Side-chain substitutions in a minibinder against an Actinomycetes NYN domain-containing protein

The site on this NYN domain-containing protein from Actinomycetes poses a problem of mixed chemistry. Its helices present nonpolar side chains alongside charged ones and exposed backbone, and a binder must cover the nonpolar surface without stranding polar groups. The starting design is a 78-residue minibinder with three helices. All structures and outcomes here are computed, and none is measured.

Target sequence: MNGKFTSLRSHRAIHLIDAENLVGGPVLSRLDVVRLRDAYSTSVPVGPMDHIVVATAHNSLLSVGAEWRGIRHEMRSGKDGADICLAEIVVYEHLAERFESIFIGSGDGGLAPFAAHLASQGASVTAVSRIGSLSPRMRLAASNIIYLDRPNVAAAMAS

Starting binder sequence: SKEKLLHIYIKKAQAYSKKPKAKDPDDFDSEEDEEEQREKYQKKVVKQMSSDRKDLIKAIKKNKIDISDSLYSYYLDR

Predicted structure:
């Protein structure tokens, strides 16, 4: 590629966020969403052209809609629902052709093969994880790691 | 049904990712060892996923299922 398509994907990213993984528990209240949104924005450089996809269970619909505007909200309940939802996006949406950088907001090893796949297609893949929650497989699959600025968000909320 | 095929593909990829056992990062002998383990993991997983994806695409085409624009539009309209 002689760089003529580089400008179409240059300087923009997509963020694939497993909300419950980054919180370390369910995302039920508007406060849960505000804390996640703020922690992510503090730790991760989100550009003005970036696309944000947040995957949650269905019980988060109103809270996410109220507190996290301008994002693509995907609801998938059930065991591993967010992983499956985000993996479908990776498989179908040609992300490496459309985005220079791909952020995966999950430390879960279940997304590691999809992270490795995107990296093999030439994308810069960054895993975003809570401190102490990054799986070895995701560490090996991603090109870069960002740890959330506010450790133990879920523990602070659970107590 | 394209949704069933995709689910099967995704589950196979997730299951296969566990076969190349990932060494605990605390157990790496050096930065060079970590880089070697990353290369081994990535090569094995990507090779298998590429093969499985080609098989999925062949199955979708054989059954005349259009997944490009319709699935893309479906997810974008949310």
């Amino acid at each position: 590629m002689n760089g003529k398509f580089t400008s179409l994907r240059s300087h923009r990213a997509i963020h694939l966020i497993d909300a419950e993984n980054l919180v370390g528990g369910p995302v039920l209240s508007r406060l849960d969403v505000v804390r996640l949104r703020d922690a992510y924005s503090t730790s991760v450089p989100v550009g003005p052209m970036d696309h944000i996809v947040v995957a949650t269970a269905h019980n988060s619909l109103l809270s996410v809609g109220a507190e996290w505007r301008g994002i693509r909200h995907e609801m998938r309940s059930g065991k591993d629902g967010a992983d499956i939802c985000l993996a479908e996006i990776v498989v179908y949406e040609h992300l490496a052709e459309r985005f220079e950088s791909i952020f995966i907001g999950s430390g879960d090893g279940g997304l590691a093969p999809f992270a490795a796949h995107l990296a093999s297609q030439g994308a810069s893949v960054t895993a975003v994880s809570r401190i102490g929650s990054l799986s070895p497989r995701m560490r090996l699959a991603a090109s870069n790691i960002i740890y959330l600025d506010r450790p133990n968000v879920a523990a602070a909320m659970a107590s | 049904s394209k949704e069933k095929l995709l689910h099967i593909y995704i589950k196979k990829a997730q299951a296969y990712s566990k076969k190349p056992k990932a060494k605990d990062p605390d157990d790496f002998d050096s930065e060079e060892d970590e880089e070697e383990q990353r290369e081994k993991y990535q090569k094995k997983v990507v090779k298998q996923m590429s093969s499985d994806r080609k098989d999925l695409i062949k199955a979708i085409k054989k059954n005349k299922i259009d997944i490009s624009d319709s699935l893309y539009s479906y997810y974008l309209d949310r």

Every substitution is made in the binder and judged against the current lead, initially the starting design.

Trial 1. Leucine 6 to glutamine is predicted to be deleterious. In the binder's first helix, Leu6 rests against the target's Val91 and Tyr92. The variant has no reliable placement on the target, but a polar amide is plausibly a poor cover for these hydrophobic side chains.

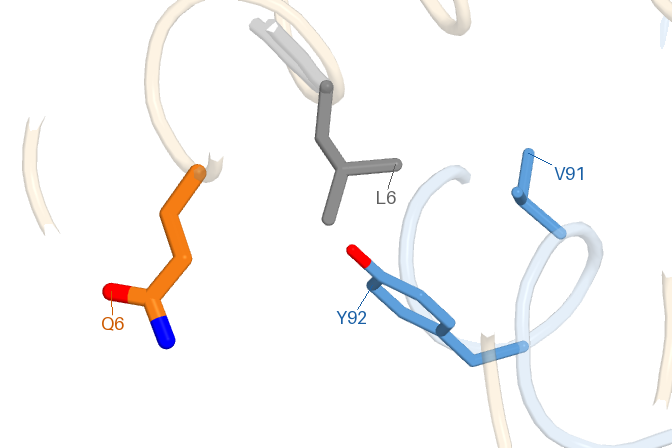
Leucine 6 to glutamine beside target Val91 and Tyr92, with the old side chain gray, the new one orange and target residues blue. Each close-up shows one of several predicted models, with close polar atoms joined by dashes; the text follows the consensus of the predictions, so the two can differ.

Trial 2. With glutamine 42 to methionine and arginine 78 to lysine, the design scores below the current lead. Gln42, in the second helix, hydrogen-bonds to the target backbone at Leu140 and Ala141, whereas Arg78 has no stable contact. Methionine cannot supply those bonds, making it the likelier cause, although the substitutions are not separated and the variant's pose is uncertain.

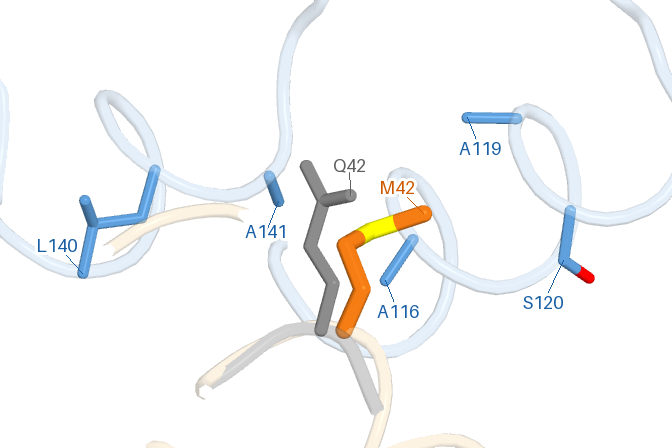
Glutamine 42 to methionine near target Ala116, Leu140 and Ala141.

Trial 3. Tyrosine 41 to arginine is predicted to bind more weakly. The ring of Tyr41, in the second helix, lies against target Arg137 and Leu140. No dependable pose emerges for the variant; presumably it suffers from losing that flat surface and bringing positive charge near Arg137.

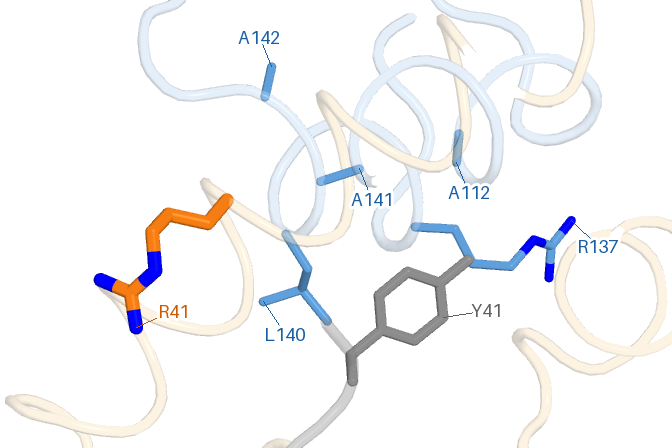
Tyrosine 41 to arginine near target Arg137 and Leu140.

Trial 4. Serine 73 to histidine is predicted to be beneficial and is carried forward. Neither residue at this third-helix position keeps contact with the target. Elsewhere, binder Leu6 gains packing against target Glu88, and binder Arg53 bonds to the backbone of target Val91. Any effect therefore appears indirect.

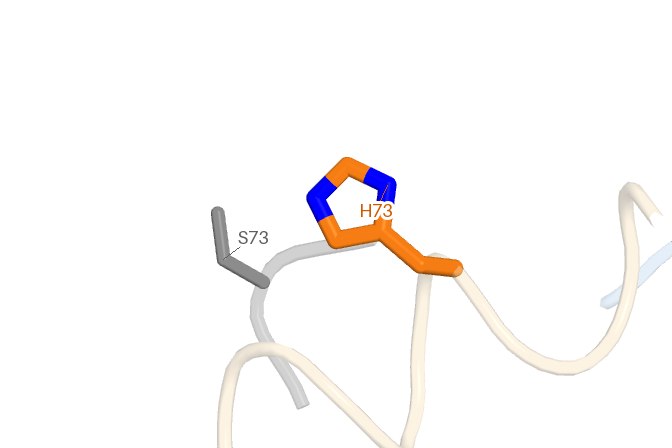
Serine 73 to histidine, with no target residue close enough to draw.

Trial 5. Glutamine 14 to methionine, combined with glutamine 42 to leucine, scores far below the current lead. Both glutamines hydrogen-bond to target backbone, Gln14 from the first helix to Gly110, and Gln42 to Leu140 and Ala141. The variant cannot be placed with confidence. Removing both amides probably leaves backbone groups unsatisfied, though each substitution's share is unknown.

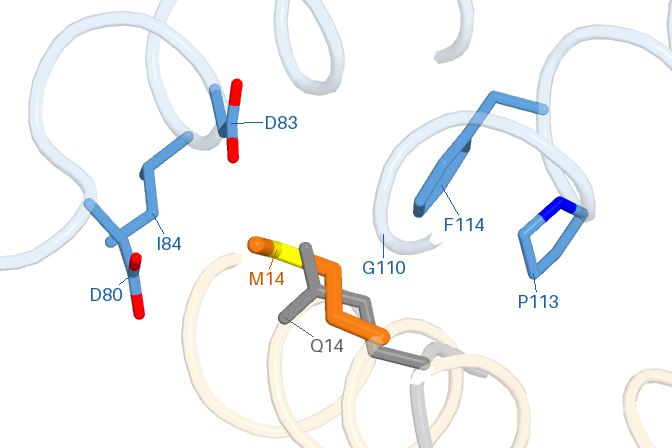
Glutamine 14 to methionine near target Ile84, Gly110 and Phe114.

Trial 6. Tyrosine 16 to phenylalanine is predicted to bind more tightly and joins His73 in the current lead. This first-helix position has no steady target contact with or without its hydroxyl. Binder Gln42 now touches target Ala116, and binder Tyr74 touches target His94, while the Arg53 bond disappears. These shifts do not clearly explain the gain.

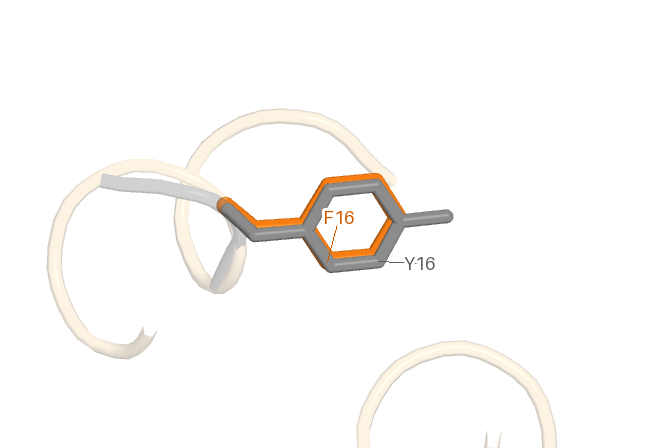
Tyrosine 16 to phenylalanine, with no target residue within drawing range.

Trial 7. For lysine 2 to histidine, the predicted effect is deleterious. Both side chains, near the start of the first helix, make no lasting contact with the target, so the contacts offer no explanation.

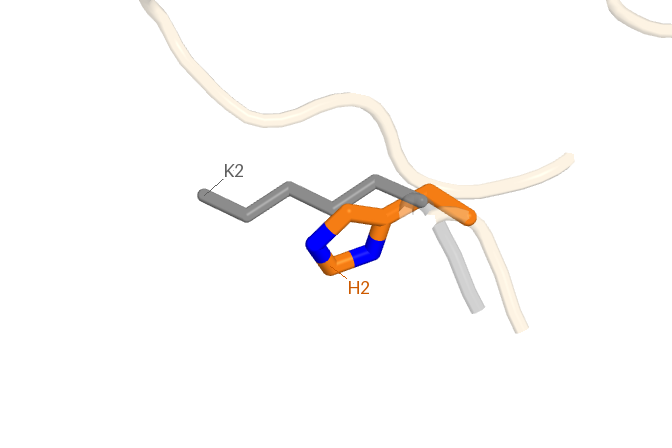
Lysine 2 to histidine, with no target residue near enough to show.

Trial 8. Valine 45 to alanine is predicted to bind much more weakly. From the second helix, Val45 presses on the ring of target Pro113. The variant lacks a trustworthy pose, suggesting that the two lost methyl groups fill space important to the fit.

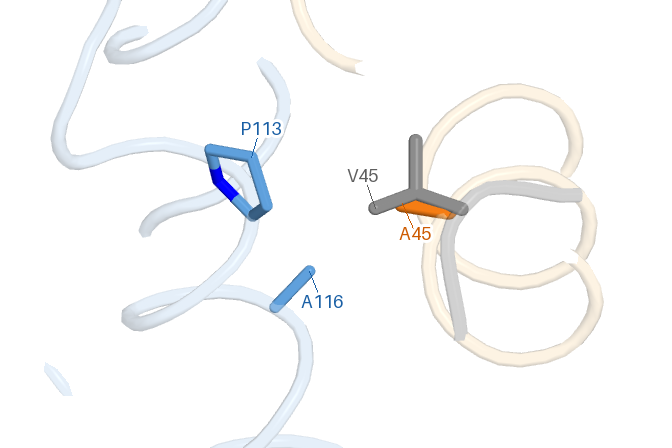
Valine 45 to alanine beside target Pro113 and Ala116.

Trial 9. Together, leucine 6 to asparagine and methionine 49 to isoleucine are predicted to be strongly deleterious. Leu6 covers target Glu88, Val91 and Tyr92, while Met49, in the second helix, spans target Pro113, Phe114 and His117. The resulting pose is unreliable. Asparagine is short and polar, and branched isoleucine lacks methionine's flexible reach, so either could be responsible.

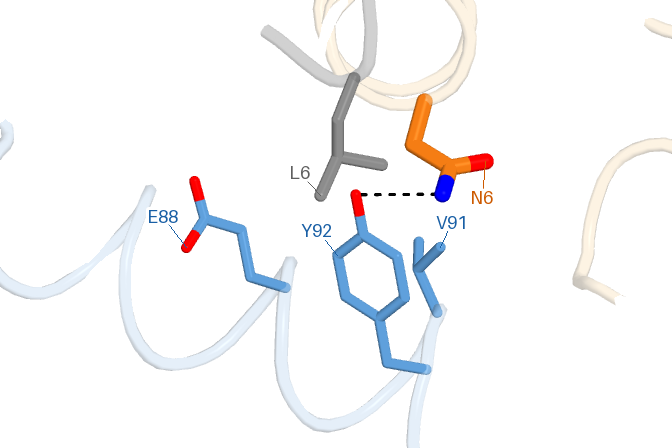
Leucine 6 to asparagine beside target Glu88, Val91 and Tyr92.

Trial 10. The pairing of isoleucine 10 to valine with alanine 13 to valine scores far below the current lead. Both first-helix positions keep their target partners: Ala87, Glu88 and Phe114 for residue 10, which adds Ile84, and Pro113 and Phe114 for residue 13. Binder Tyr41 and Val45 gain packing, but Ser17 and Lys18 lose contacts with target Arg137, and Gln42 loses its bond to target Leu140. The redistributed bulk may seat the helix differently, and valine also favors helices less than alanine does.

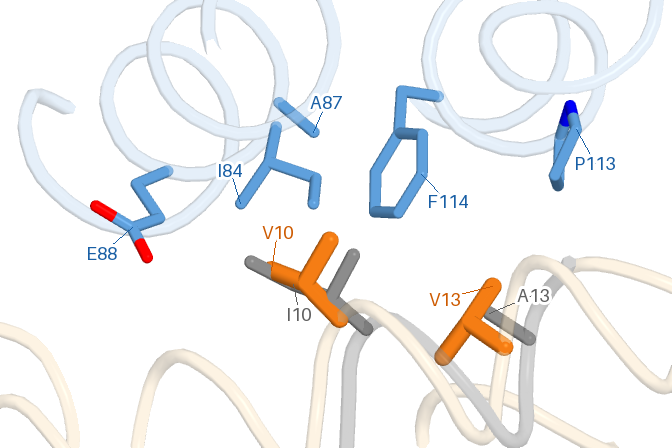
Isoleucine 10 to valine and alanine 13 to valine near target Ala87, Glu88, Pro113 and Phe114.

Trial 11. Leucine 6 to alanine is predicted to bind much more weakly. A lone methyl is unlikely to span target Glu88, Val91 and Tyr92 as leucine does, and no convincing pose is found. Taken with the glutamine and asparagine variants, this suggests that the position needs both bulk and hydrophobicity.

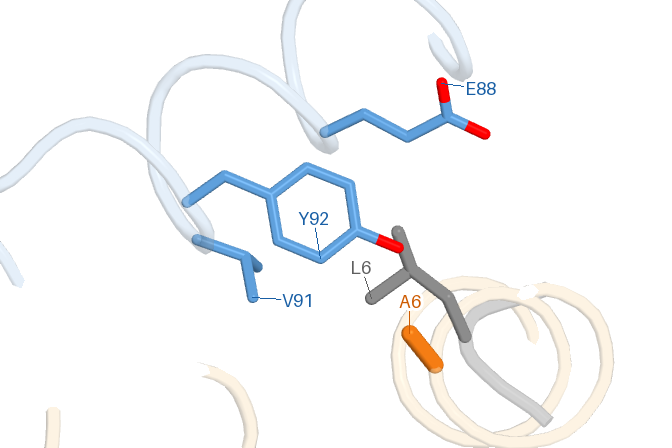
Leucine 6 to alanine beside target Glu88, Val91 and Tyr92.

Trial 12. Proline 25 to glutamate is predicted to be strongly deleterious. Pro25 sits in the loop after the first helix, against target Pro136 and Arg139. Glutamate could in principle pair with that arginine, yet the variant's placement is doubtful. The proline's packing and backbone rigidity probably matter more than an added charge.

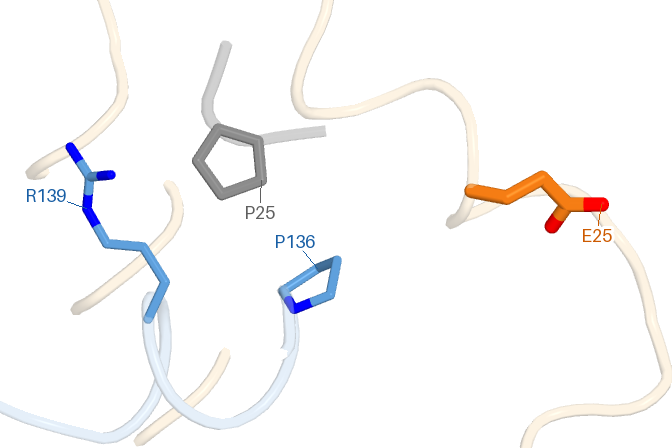
Proline 25 to glutamate beside target Pro136 and Arg139.

Trial 13. Proline 20 to valine, with tyrosine 74 to phenylalanine, scores above the current lead, and both are kept. Loop residue 20 previously had no steady contact; now the backbones of binder Val20, Ser17 and Lys18 hydrogen-bond to target Arg137, replacing earlier contacts from the latter two. In the third helix, Phe74 still touches target His94 but gives up tyrosine's bond to target His117. Binder Arg38 gains a bond to the backbone of target Leu140, while Gln42 leaves target Ala116. A freer loop may accommodate Arg137 better, but neither substitution is tested alone.

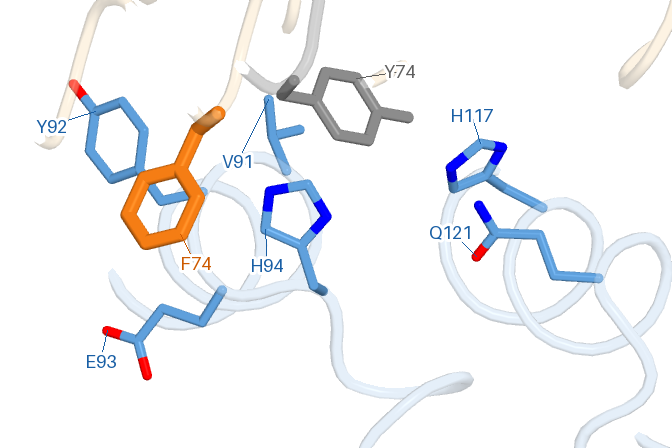
Tyrosine 74 to phenylalanine near target Tyr92, His94 and His117.

Trial 14. Serine 17 to glutamate is predicted to bind much more weakly. This first-helix residue keeps its packing on target Pro113 and its backbone bond to target Arg137, and adds a salt bridge and packing with Arg137 and a contact with target Gly109. Binder His7 also gains a bond to target Glu88, but Lys18 loses its backbone bond to Arg137. The larger, charged side chain may disturb the arginine's position or be costly to bury.

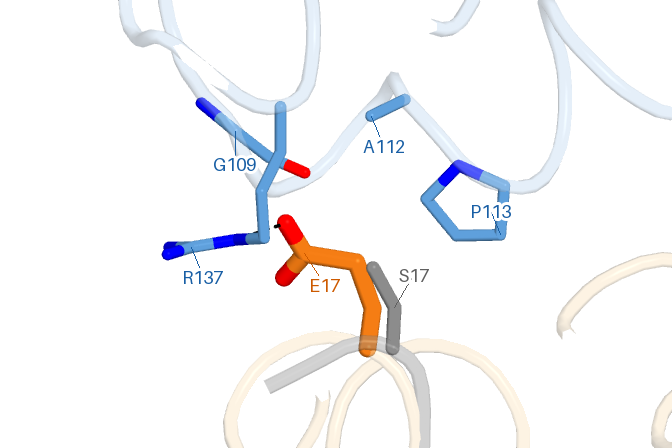
Serine 17 to glutamate near target Gly109, Pro113 and Arg137.

Trial 15. Arginine 78 to asparagine is predicted to be neutral, and the current lead stands. The binder's terminal arginine only grazes target His94, and asparagine makes no persistent contact, so little seems to be at stake.

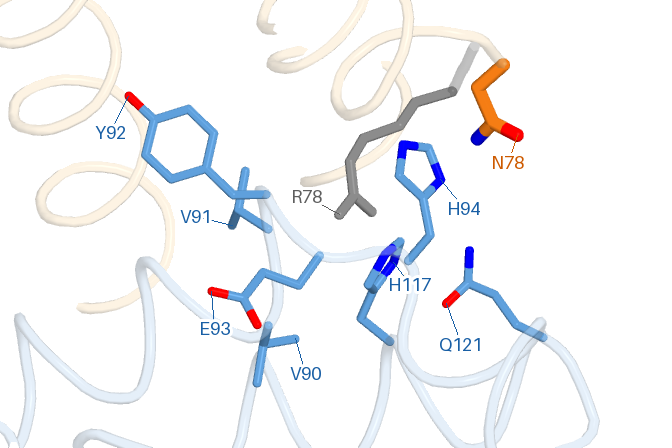
Arginine 78 to asparagine near target Glu93 and His94.

Trial 16. Glutamine 14 to methionine plus serine 17 to glutamate scores far below the current lead. Met14 trades the hydrogen bond to target Gly110 for broader packing on Asp83, Ile84, Gly110 and Phe114. Glu17 again forms a salt bridge with target Arg137, and binder Lys18 again loses its bond there. Binder Leu6 and Tyr9 also lose contact with target Glu88 and Val91, respectively. Since Glu17 alone has a large predicted cost, methionine's own effect is unclear, but its packing does not rescue the design.

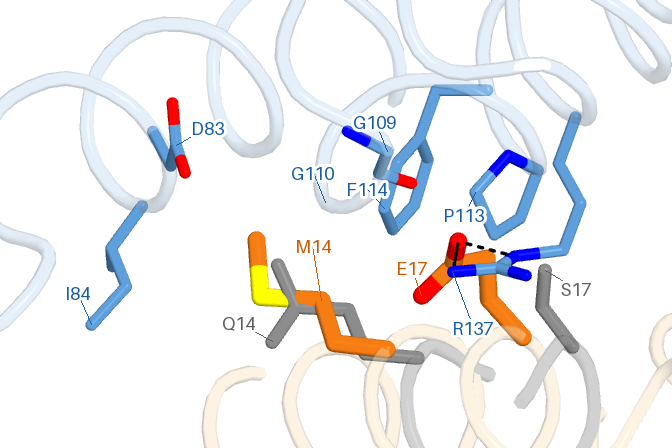
Glutamine 14 to methionine and serine 17 to glutamate near target Ile84, Gly110, Phe114 and Arg137.

The best design comes from trial 13 and carries Phe16, Val20, His73 and Phe74. It scores far above the starting design, with a confidently predicted interface.

Final binder sequence: SKEKLLHIYIKKAQAFSKKVKAKDPDDFDSEEDEEEQREKYQKKVVKQMSSDRKDLIKAIKKNKIDISDSLYHFYLDR

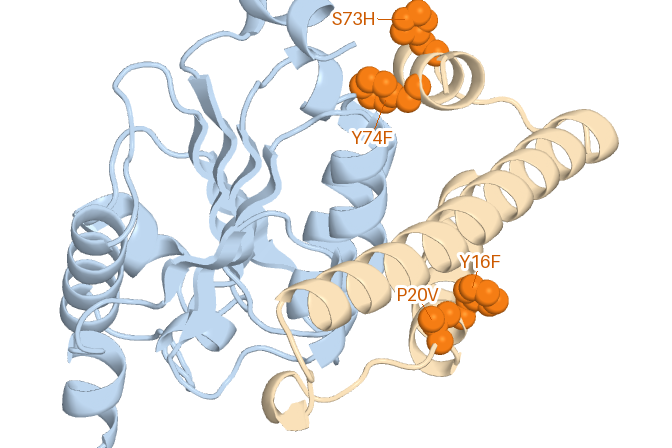
The final complex, with the target pale blue, the binder pale orange and side chains that differ from the start as orange spheres.

Against this target, the predictions favor close nonpolar packing bordered by hydrogen bonds involving backbone. Binder position 6 needs a bulky hydrophobic side chain over target Val91 and Tyr92, and position 45 enough bulk to meet target Pro113. Proline suits position 25, against target Pro136, and tyrosine suits position 41, against target Arg137 and Leu140. On evidence from paired substitutions only, Ile10, Ala13 and Met49 are best retained around target Phe114, as are the Gln14 and Gln42 amides that bond to target backbone.

The favored arrangement at target Arg137 uses the binder's backbone at positions 17, 18 and 20, with a small serine at 17. The predictions disfavor shrinking the hydrophobic anchors or making them polar, placing arginine at 41, and putting glutamate at 17 or 25, even though a target arginine lies nearby.